Scientist: The target is urease accessory protein UreE from Alphaproteobacteria.

Target sequence: MLKIDHIIGSVSDAALHDRIHDLEHAHAVDFLLLPRQDLSRRRFRSSSEKGCDIAISLARDEQLFDGAVLMLDQHNALVVKVEAEDWLRLTPRDQSSALQVGFHAGNLHWRVRFDGDDLLVAVERELQSYTDRIDTLIKDGSVKAQFERGAVNG

Starting binder: MLRLIAQAMYVVYRESGRFGEELTPEELEEILEVFRESGDDFEEFLRRVRELLEEIRRRRRRR

All structures and outcomes here are computed predictions, with nothing measured in a lab.

The first trial makes two binder substitutions, Leu2→Arg and Phe19→Glu. Leu2, in helix 1, lies against target Pro92, Asp94, Gln95, Ala98 and Asp117, while loop residue Phe19 has a backbone hydrogen bond to target Asn107. Good idea or bad idea for binding?

Colleague: Neither, really. Predicted binding holds steady, so the start remains the running best. Arg2 forms a salt bridge with target Asp117 and hydrogen bonds to the target backbone, but Glu19 only grazes Asn107. Gain and loss may cancel.

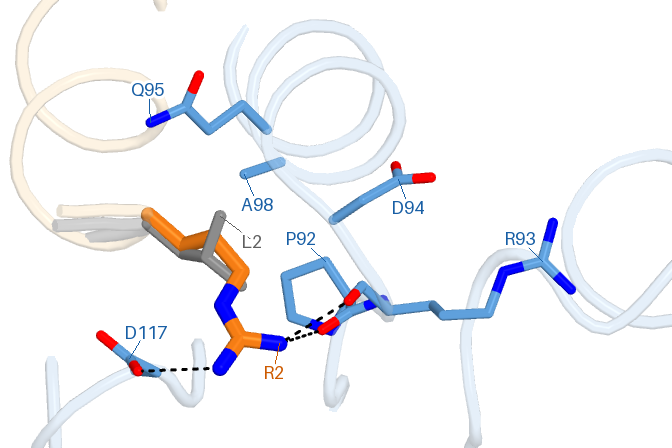
Leu2→Arg, with the old side chain gray, the new one orange, and target residues including Pro92, Arg93 and Asp117 blue. These views use one predicted model apiece and draw its polar contacts as dashes; the discussion ignores those that don't recur across predictions.

Scientist: Suppose Gln7→Val and Leu32→Ala were introduced. Gln7 touches target Phe114, and Leu32, in helix 2, meets target Gln95, Ser96 and Leu99. What would happen to binding?

Colleague: It is predicted to weaken greatly, and the binder cannot be placed reliably. Shortening side chains on both helices may remove too much packing.

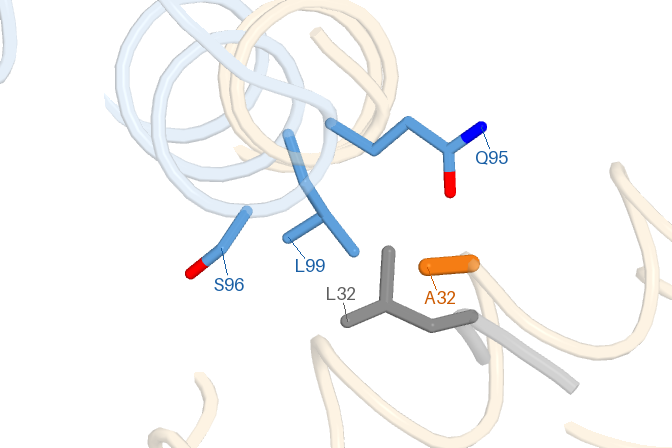
Leu32→Ala, overlaid on the earlier pose, with target Gln95, Ser96 and Leu99.

Scientist: Are Ile5→Val, Ala6→Phe and Glu21→Gln likely to be harmful? Ile5 contacts target Gln95, Ala98 and Leu99, Ala6 also meets Ala98, and Glu21 brushes target Phe103.

Colleague: Yes, they are predicted to be very harmful. No dependable pose emerges. Phenylalanine may be too bulky for alanine's place, though its effect isn't isolated.

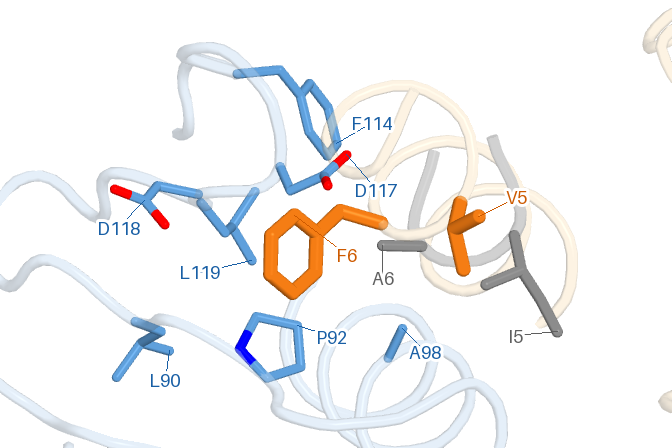
Ala6→Phe and Ile5→Val, overlaid on the earlier pose, near target Ala98, Phe114 and Leu119.

Scientist: Phe19→Glu, Glu22→Pro and Glu51→Ala: good idea or bad? Phe19 bonds to target Asn107, Glu22 rests on target Phe103, and Glu51, in helix 3, has no lasting target contact.

Colleague: Good idea. Predicted affinity rises, and all three enter the running best. This time Glu19 forms a salt bridge with target Arg133. Pro22 only skims Phe103, and Ala51 stays off the interface. Proline may stiffen the loop so that the opposite charges meet.

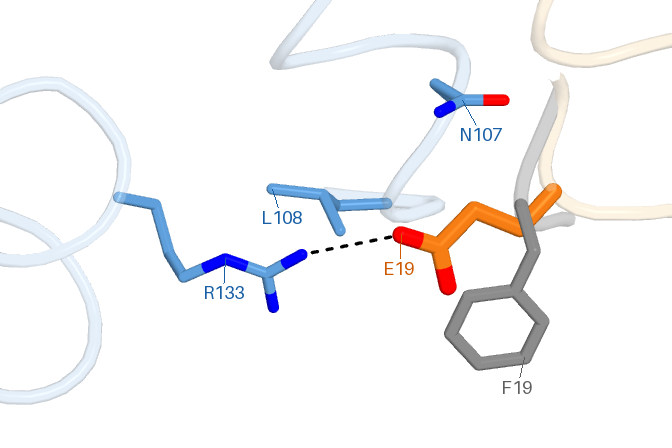
Phe19→Glu with target Asn107, Leu108 and Arg133.

Scientist: Suppose Glu21→Met and Arg36→Phe were added. Glu21 has only a glancing contact with target Phe103, as does Arg36, in helix 2, with target Gln95. What would happen?

Colleague: Modelled binding would fall sharply, with no trustworthy pose. Those faint contacts don't explain so large a loss.

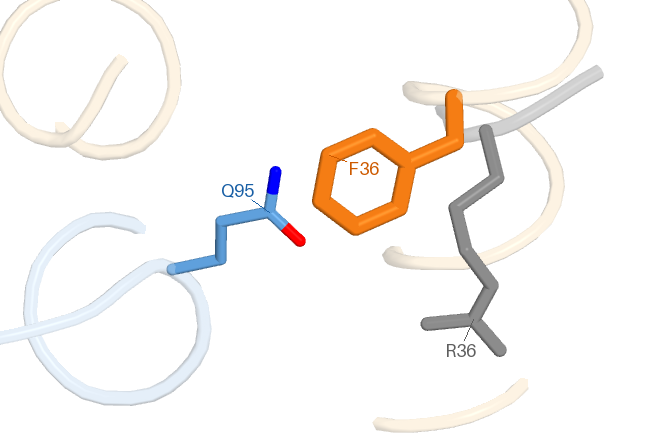
Arg36→Phe, overlaid on the earlier pose, beside target Gln95.

Scientist: Binder Glu19 pairs with target Arg133, and Pro22 skims target Phe103. Are the reversions Glu19→Phe and Pro22→Glu likely to hurt?

Colleague: Yes, predicted binding drops. Phe19 trades the salt bridge for a backbone bond to target Asn107, binder Gly20 loses its own bond there, and Glu22 meets target His104. Since Ala51 remains, the loop pair appears to matter for the earlier gain.

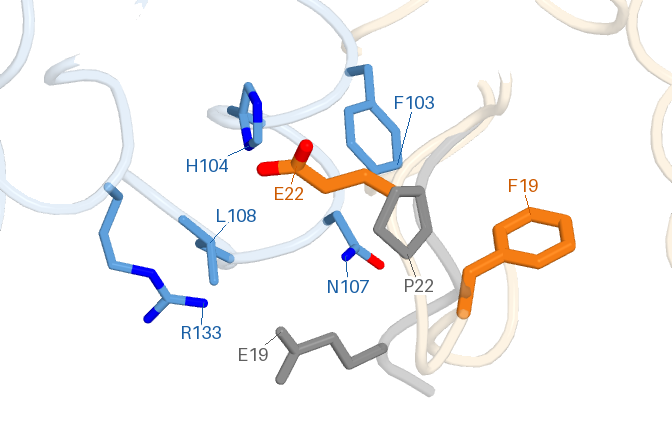
Glu19→Phe and Pro22→Glu with target Phe103, His104, Asn107 and Arg133.

Scientist: Met9→Val with Leu23→Val: good idea or bad? Met9, in helix 1, covers target Leu99, Gly102 and Phe103, while the binder loop's Leu23 hardly reaches Leu99.

Colleague: Bad idea; computed binding declines. Both valines touch Phe103, but Val9 misses Leu99. The Arg133 salt bridge goes, as does a backbone bond between binder Tyr10 and target Gly102. Valine may lack the reach that methionine provides.

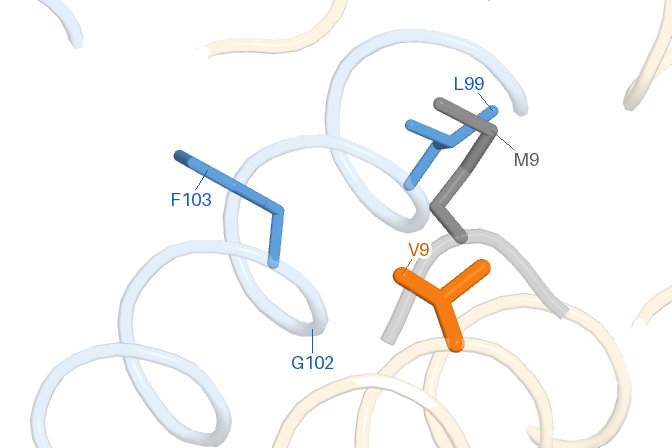
Met9→Val with target Leu99, Gly102 and Phe103.

Scientist: Suppose that methionine changed instead by Met9→Arg, alongside Gly20→Lys. Gly20 has a backbone hydrogen bond to target Asn107. How would binding respond?

Colleague: It is expected to weaken severely, and the binder's placement becomes uncertain. A charge at position 9 probably suits the nonpolar surface of target Leu99 and Phe103 poorly, although Lys20 may contribute.

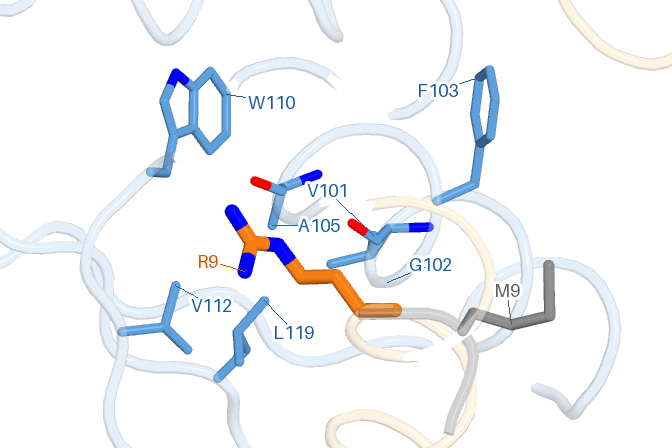
Met9→Arg, overlaid on the earlier pose, near target Gly102, Phe103 and Trp110.

Scientist: At those same two contact points, are Met9→Ser and Gly20→Tyr likely to be harmful?

Colleague: Yes, the predicted loss is large. Ser9 hydrogen-bonds to the backbone of target Leu99 and Phe103, while Tyr20 keeps the Asn107 bond and leans on Phe103. Binder Tyr10 loses its bond to target Gly102. Serine's polar contacts may be a poor exchange for methionine's hydrophobic bulk.

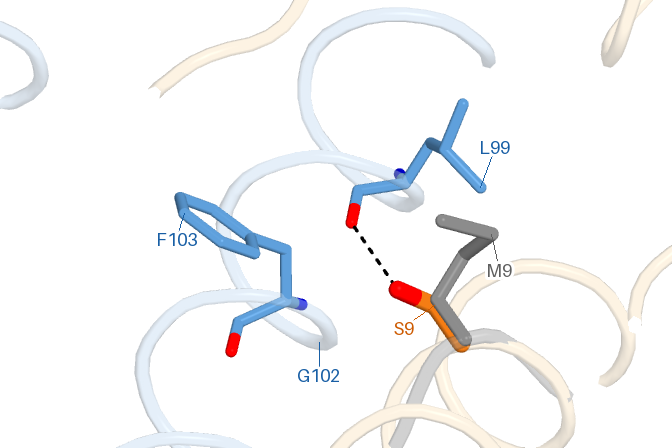
Met9→Ser with target Leu99, Gly102 and Phe103.

Scientist: Take Ile5→Leu, Tyr10→Leu and Arg14→Glu, all in helix 1. Ile5 touches target Ala98 and Leu99. Tyr10 nestles against target Gly102, Ala105, Gly106 and Val112, bonding to the backbone of Gly102 and Trp110. Arg14 contacts target His109 and bonds to its backbone. Good idea or bad?

Colleague: Bad idea; predicted binding plunges, leaving no reliable pose. Leucine lacks tyrosine's ring and hydroxyl, and glutamate cannot donate hydrogen bonds as arginine does, so two anchors may fail together.

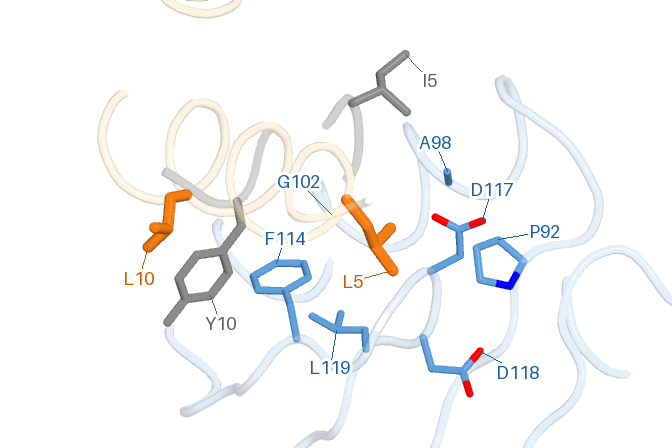
Tyr10→Leu and Ile5→Leu, overlaid on the earlier pose, near target Ala98, Gly102 and Phe114.

Scientist: Suppose Leu2→Ser and Arg18→Ser were introduced. Leu2 still sits among target Pro92, Asp94, Gln95, Ala98 and Asp117, and loop residue Arg18 grazes target Asn107. What would happen?

Colleague: Modelled binding would weaken. Ser2 retains only Asp117, Ser18 remains marginal, and binder Tyr10 loses its Gly102 bond. Position 2 seems to need enough length to span its patch, which leucine and arginine both have.

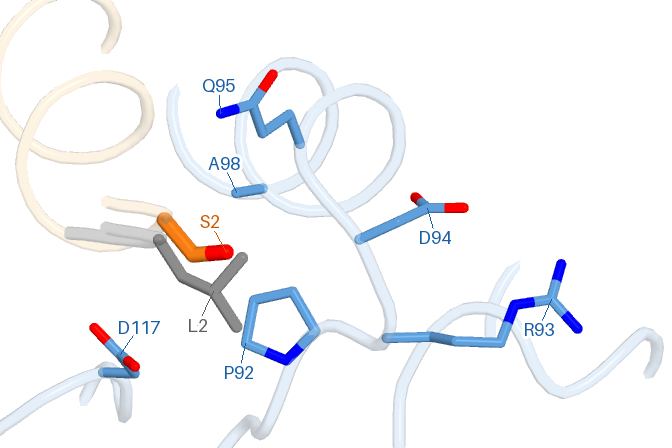
Leu2→Ser with target Pro92, Gln95, Ala98 and Asp117.

Scientist: Are Ala6→Asn, Arg14→Ala and Phe35→Tyr likely to do harm? Ala6 meets target Ala98, Arg14 bonds to target His109, and Phe35, in helix 2, touches target Gln95.

Colleague: Yes, they are predicted to be harmful. Asn6 adds contact with target Phe114 and a bond to the backbone of target Asp117, and Tyr35 keeps Gln95. But Ala14 reaches only target Gly106, binder Arg3 leaves Phe114, and the Arg133 salt bridge disappears. These losses probably outweigh the additions.

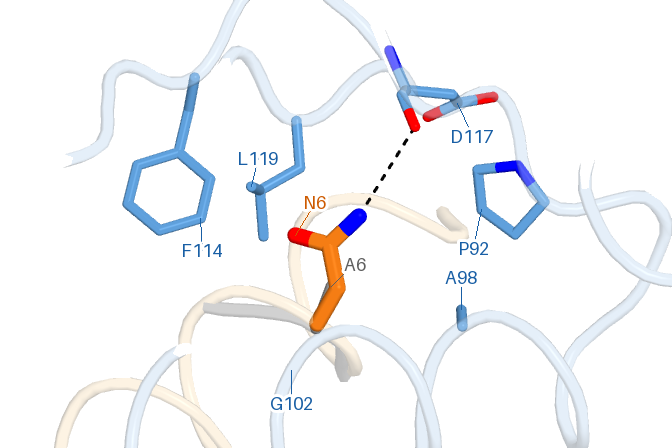
Ala6→Asn with target Ala98, Phe114 and Asp117.

Scientist: Met1→Tyr, Arg14→Glu and Glu19→Ser: good idea or bad? Met1 brushes target Asp117, while Arg14 and Glu19 hold target His109 and Arg133, respectively.

Colleague: Bad idea; computed binding falls steeply, and no pose is convincing. Glu14 cannot donate arginine's hydrogen bond and Ser19 has no charge for a salt bridge, so either could be responsible.

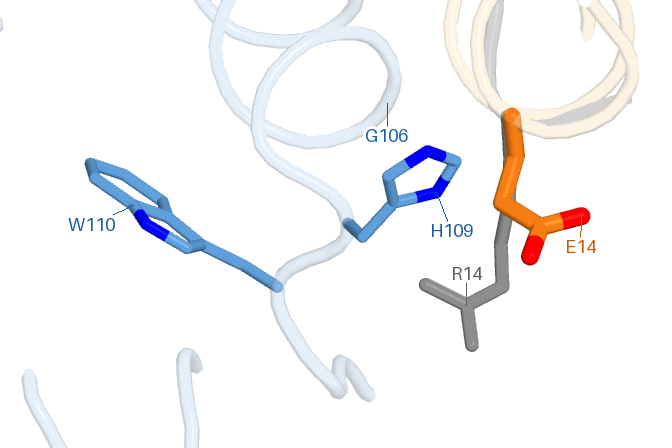
Arg14→Glu, overlaid on the earlier pose, with target Gly106, His109 and Trp110.

Scientist: Suppose the substitutions were Arg3→Ile and Arg18→His. Arg3, in helix 1, lies on target Phe114 and Gly116 with a backbone bond to Asp117, and Arg18 just reaches target Asn107. What then?

Colleague: Binding is expected to weaken. Ile3 touches target Phe114, Asp117, Asp118 and Leu119 but lacks the backbone bond, and His18 makes no stable contact. Binder Leu2 leaves target Pro92, Ala98 and Asp117, suggesting that the helix tip shifts unfavorably.

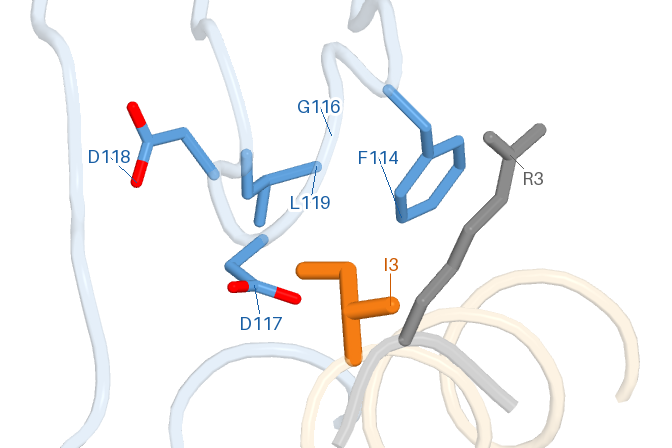
Arg3→Ile with target Phe114, Gly116, Asp117, Asp118 and Leu119.

Scientist: Are Ile5→Gln, Glu19→Phe and Ile31→Asn likely to be harmful? Ile5 and helix 2's Ile31 both press on target Leu99, and Glu19 pairs with target Arg133.

Colleague: Yes, severely so in the prediction, which gives no secure placement. Polar amides probably cover Leu99 poorly, and phenylalanine cannot form the salt bridge.

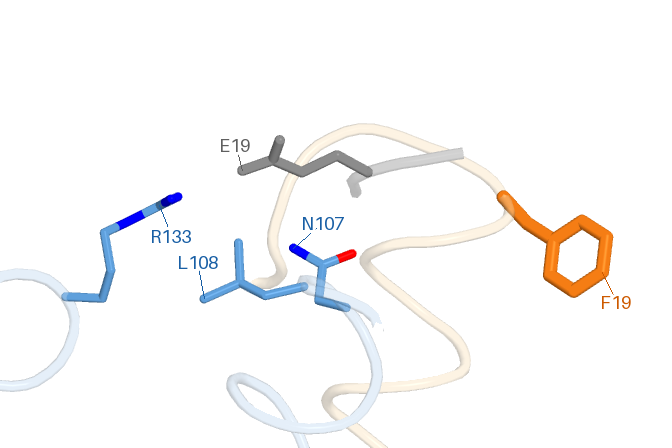
Glu19→Phe, overlaid on the earlier pose, with target Asn107, Leu108 and Arg133.

Scientist: Ile5→Thr, Glu19→Tyr and Gly20→Val: good idea or bad? Ile5 meets target Ala98 and Leu99, Glu19 holds target Arg133, and Gly20 bonds to target Asn107.

Colleague: Bad idea; predicted affinity drops a long way. Thr5 and Val20 keep those contacts, but Tyr19 rests on Asn107 with no salt bridge. Binder Leu2 also loses target Pro92, and Arg3 its bond to target Asp117. The missing charge and a more polar position 5 may both count.

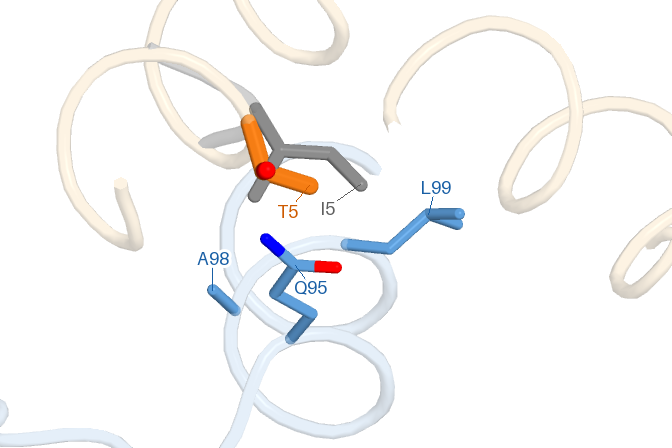
Ile5→Thr with target Gln95, Ala98 and Leu99.

Scientist: Suppose Gly20→Val came with Leu23→Phe instead. Gly20 has that Asn107 bond, and Leu23 scarcely touches target Leu99. What would happen?

Colleague: Modelled binding would improve, and both join the running best. Val20 preserves the bond, while Phe23 settles against target Leu99 and Phe103. Binder Arg14 gains a backbone bond to target His109, though Tyr10 loses its bond to target Gly102. Fuller hydrophobic coverage plausibly helps, and position 20 evidently need not be glycine.

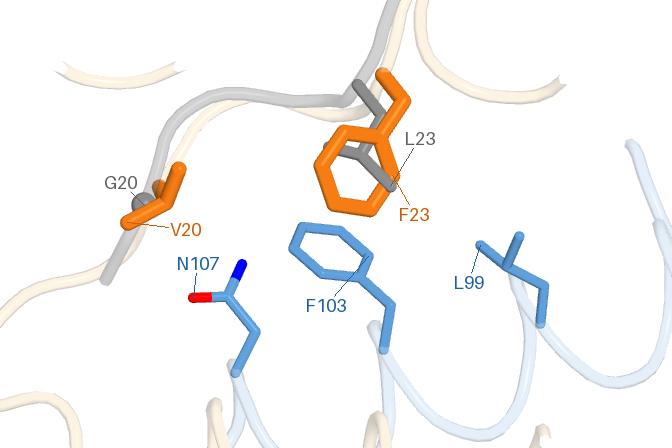
Gly20→Val and Leu23→Phe with target Leu99, Phe103 and Asn107.

Scientist: Are Phe23→Pro and Leu28→Ile likely to be harmful? Phe23 covers target Leu99 and Phe103, and Leu28, in helix 2, meets target Leu99 and Gln100.

Colleague: No, they are predicted to help, and both are kept. Pro23 touches Phe103, and Ile28 retains leucine's partners. Binder Arg14 adds contact with target Gly106 and a bond to the backbone of Trp110 while giving up one to His109. Binder Ile5 gains target Gln95, and Met9 leaves Phe103. A stiffer loop may seat the helices better, but neither substitution is tested alone.

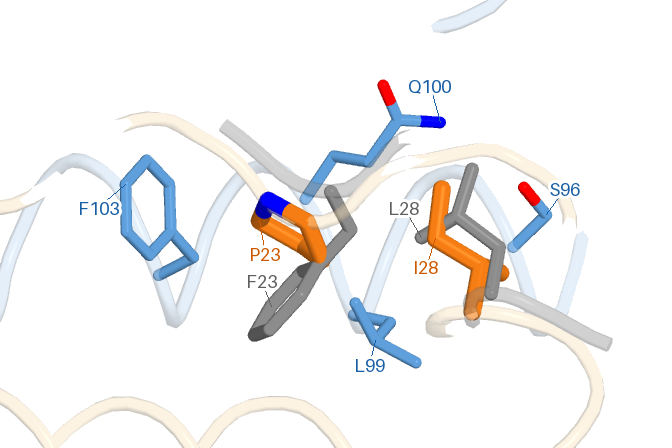
Leu28→Ile and Phe23→Pro with target Ser96, Leu99, Gln100 and Phe103.

Scientist: Which design is best overall?

Colleague: That one, with predicted binding far better than the start's. It carries Phe19→Glu, Gly20→Val, Glu22→Pro, Leu23→Pro, Leu28→Ile and Glu51→Ala.

Final binder: MLRLIAQAMYVVYRESGREVEPPTPEEIEEILEVFRESGDDFEEFLRRVRALLEEIRRRRRRR

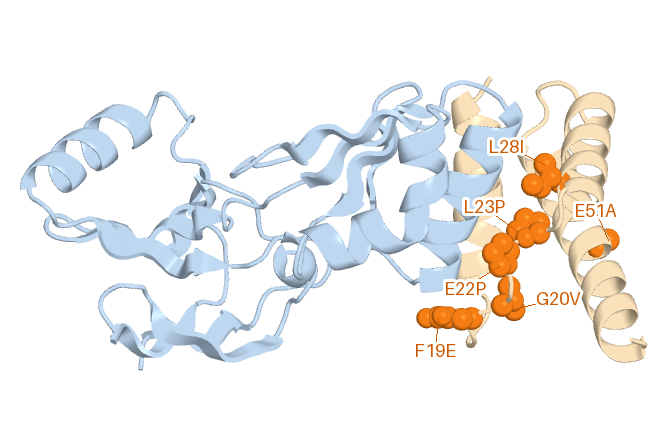
The whole final complex, with the target pale blue, the binder pale orange, and side chains that differ from the start as orange spheres.

Scientist: What does this target want from a binder?

Colleague: The predictions favor hydrophobic side chains around target Ala98 and Leu99, supplied by binder Ile5, Met9, Ile28, Ile31 and Leu32, with a small alanine at position 6. Along helix 1, they favor a sizeable residue at position 2, Arg3 beside target Phe114, and Tyr10 and Arg14 bonding to the target backbone at His109 and Trp110. In the binder's loop, they favor Glu19 facing target Arg133, a backbone bond from position 20 to target Asn107, and Val20, Pro22 and Pro23 against target Phe103.

Designs fare worse in the predictions when they shrink the hydrophobic side chains or make them polar, enlarge position 6, or replace Arg3, Tyr10, Arg14 or Glu19, even where new hydrogen bonds appear. Because the substitutions come in groups, each single-position preference remains an inference.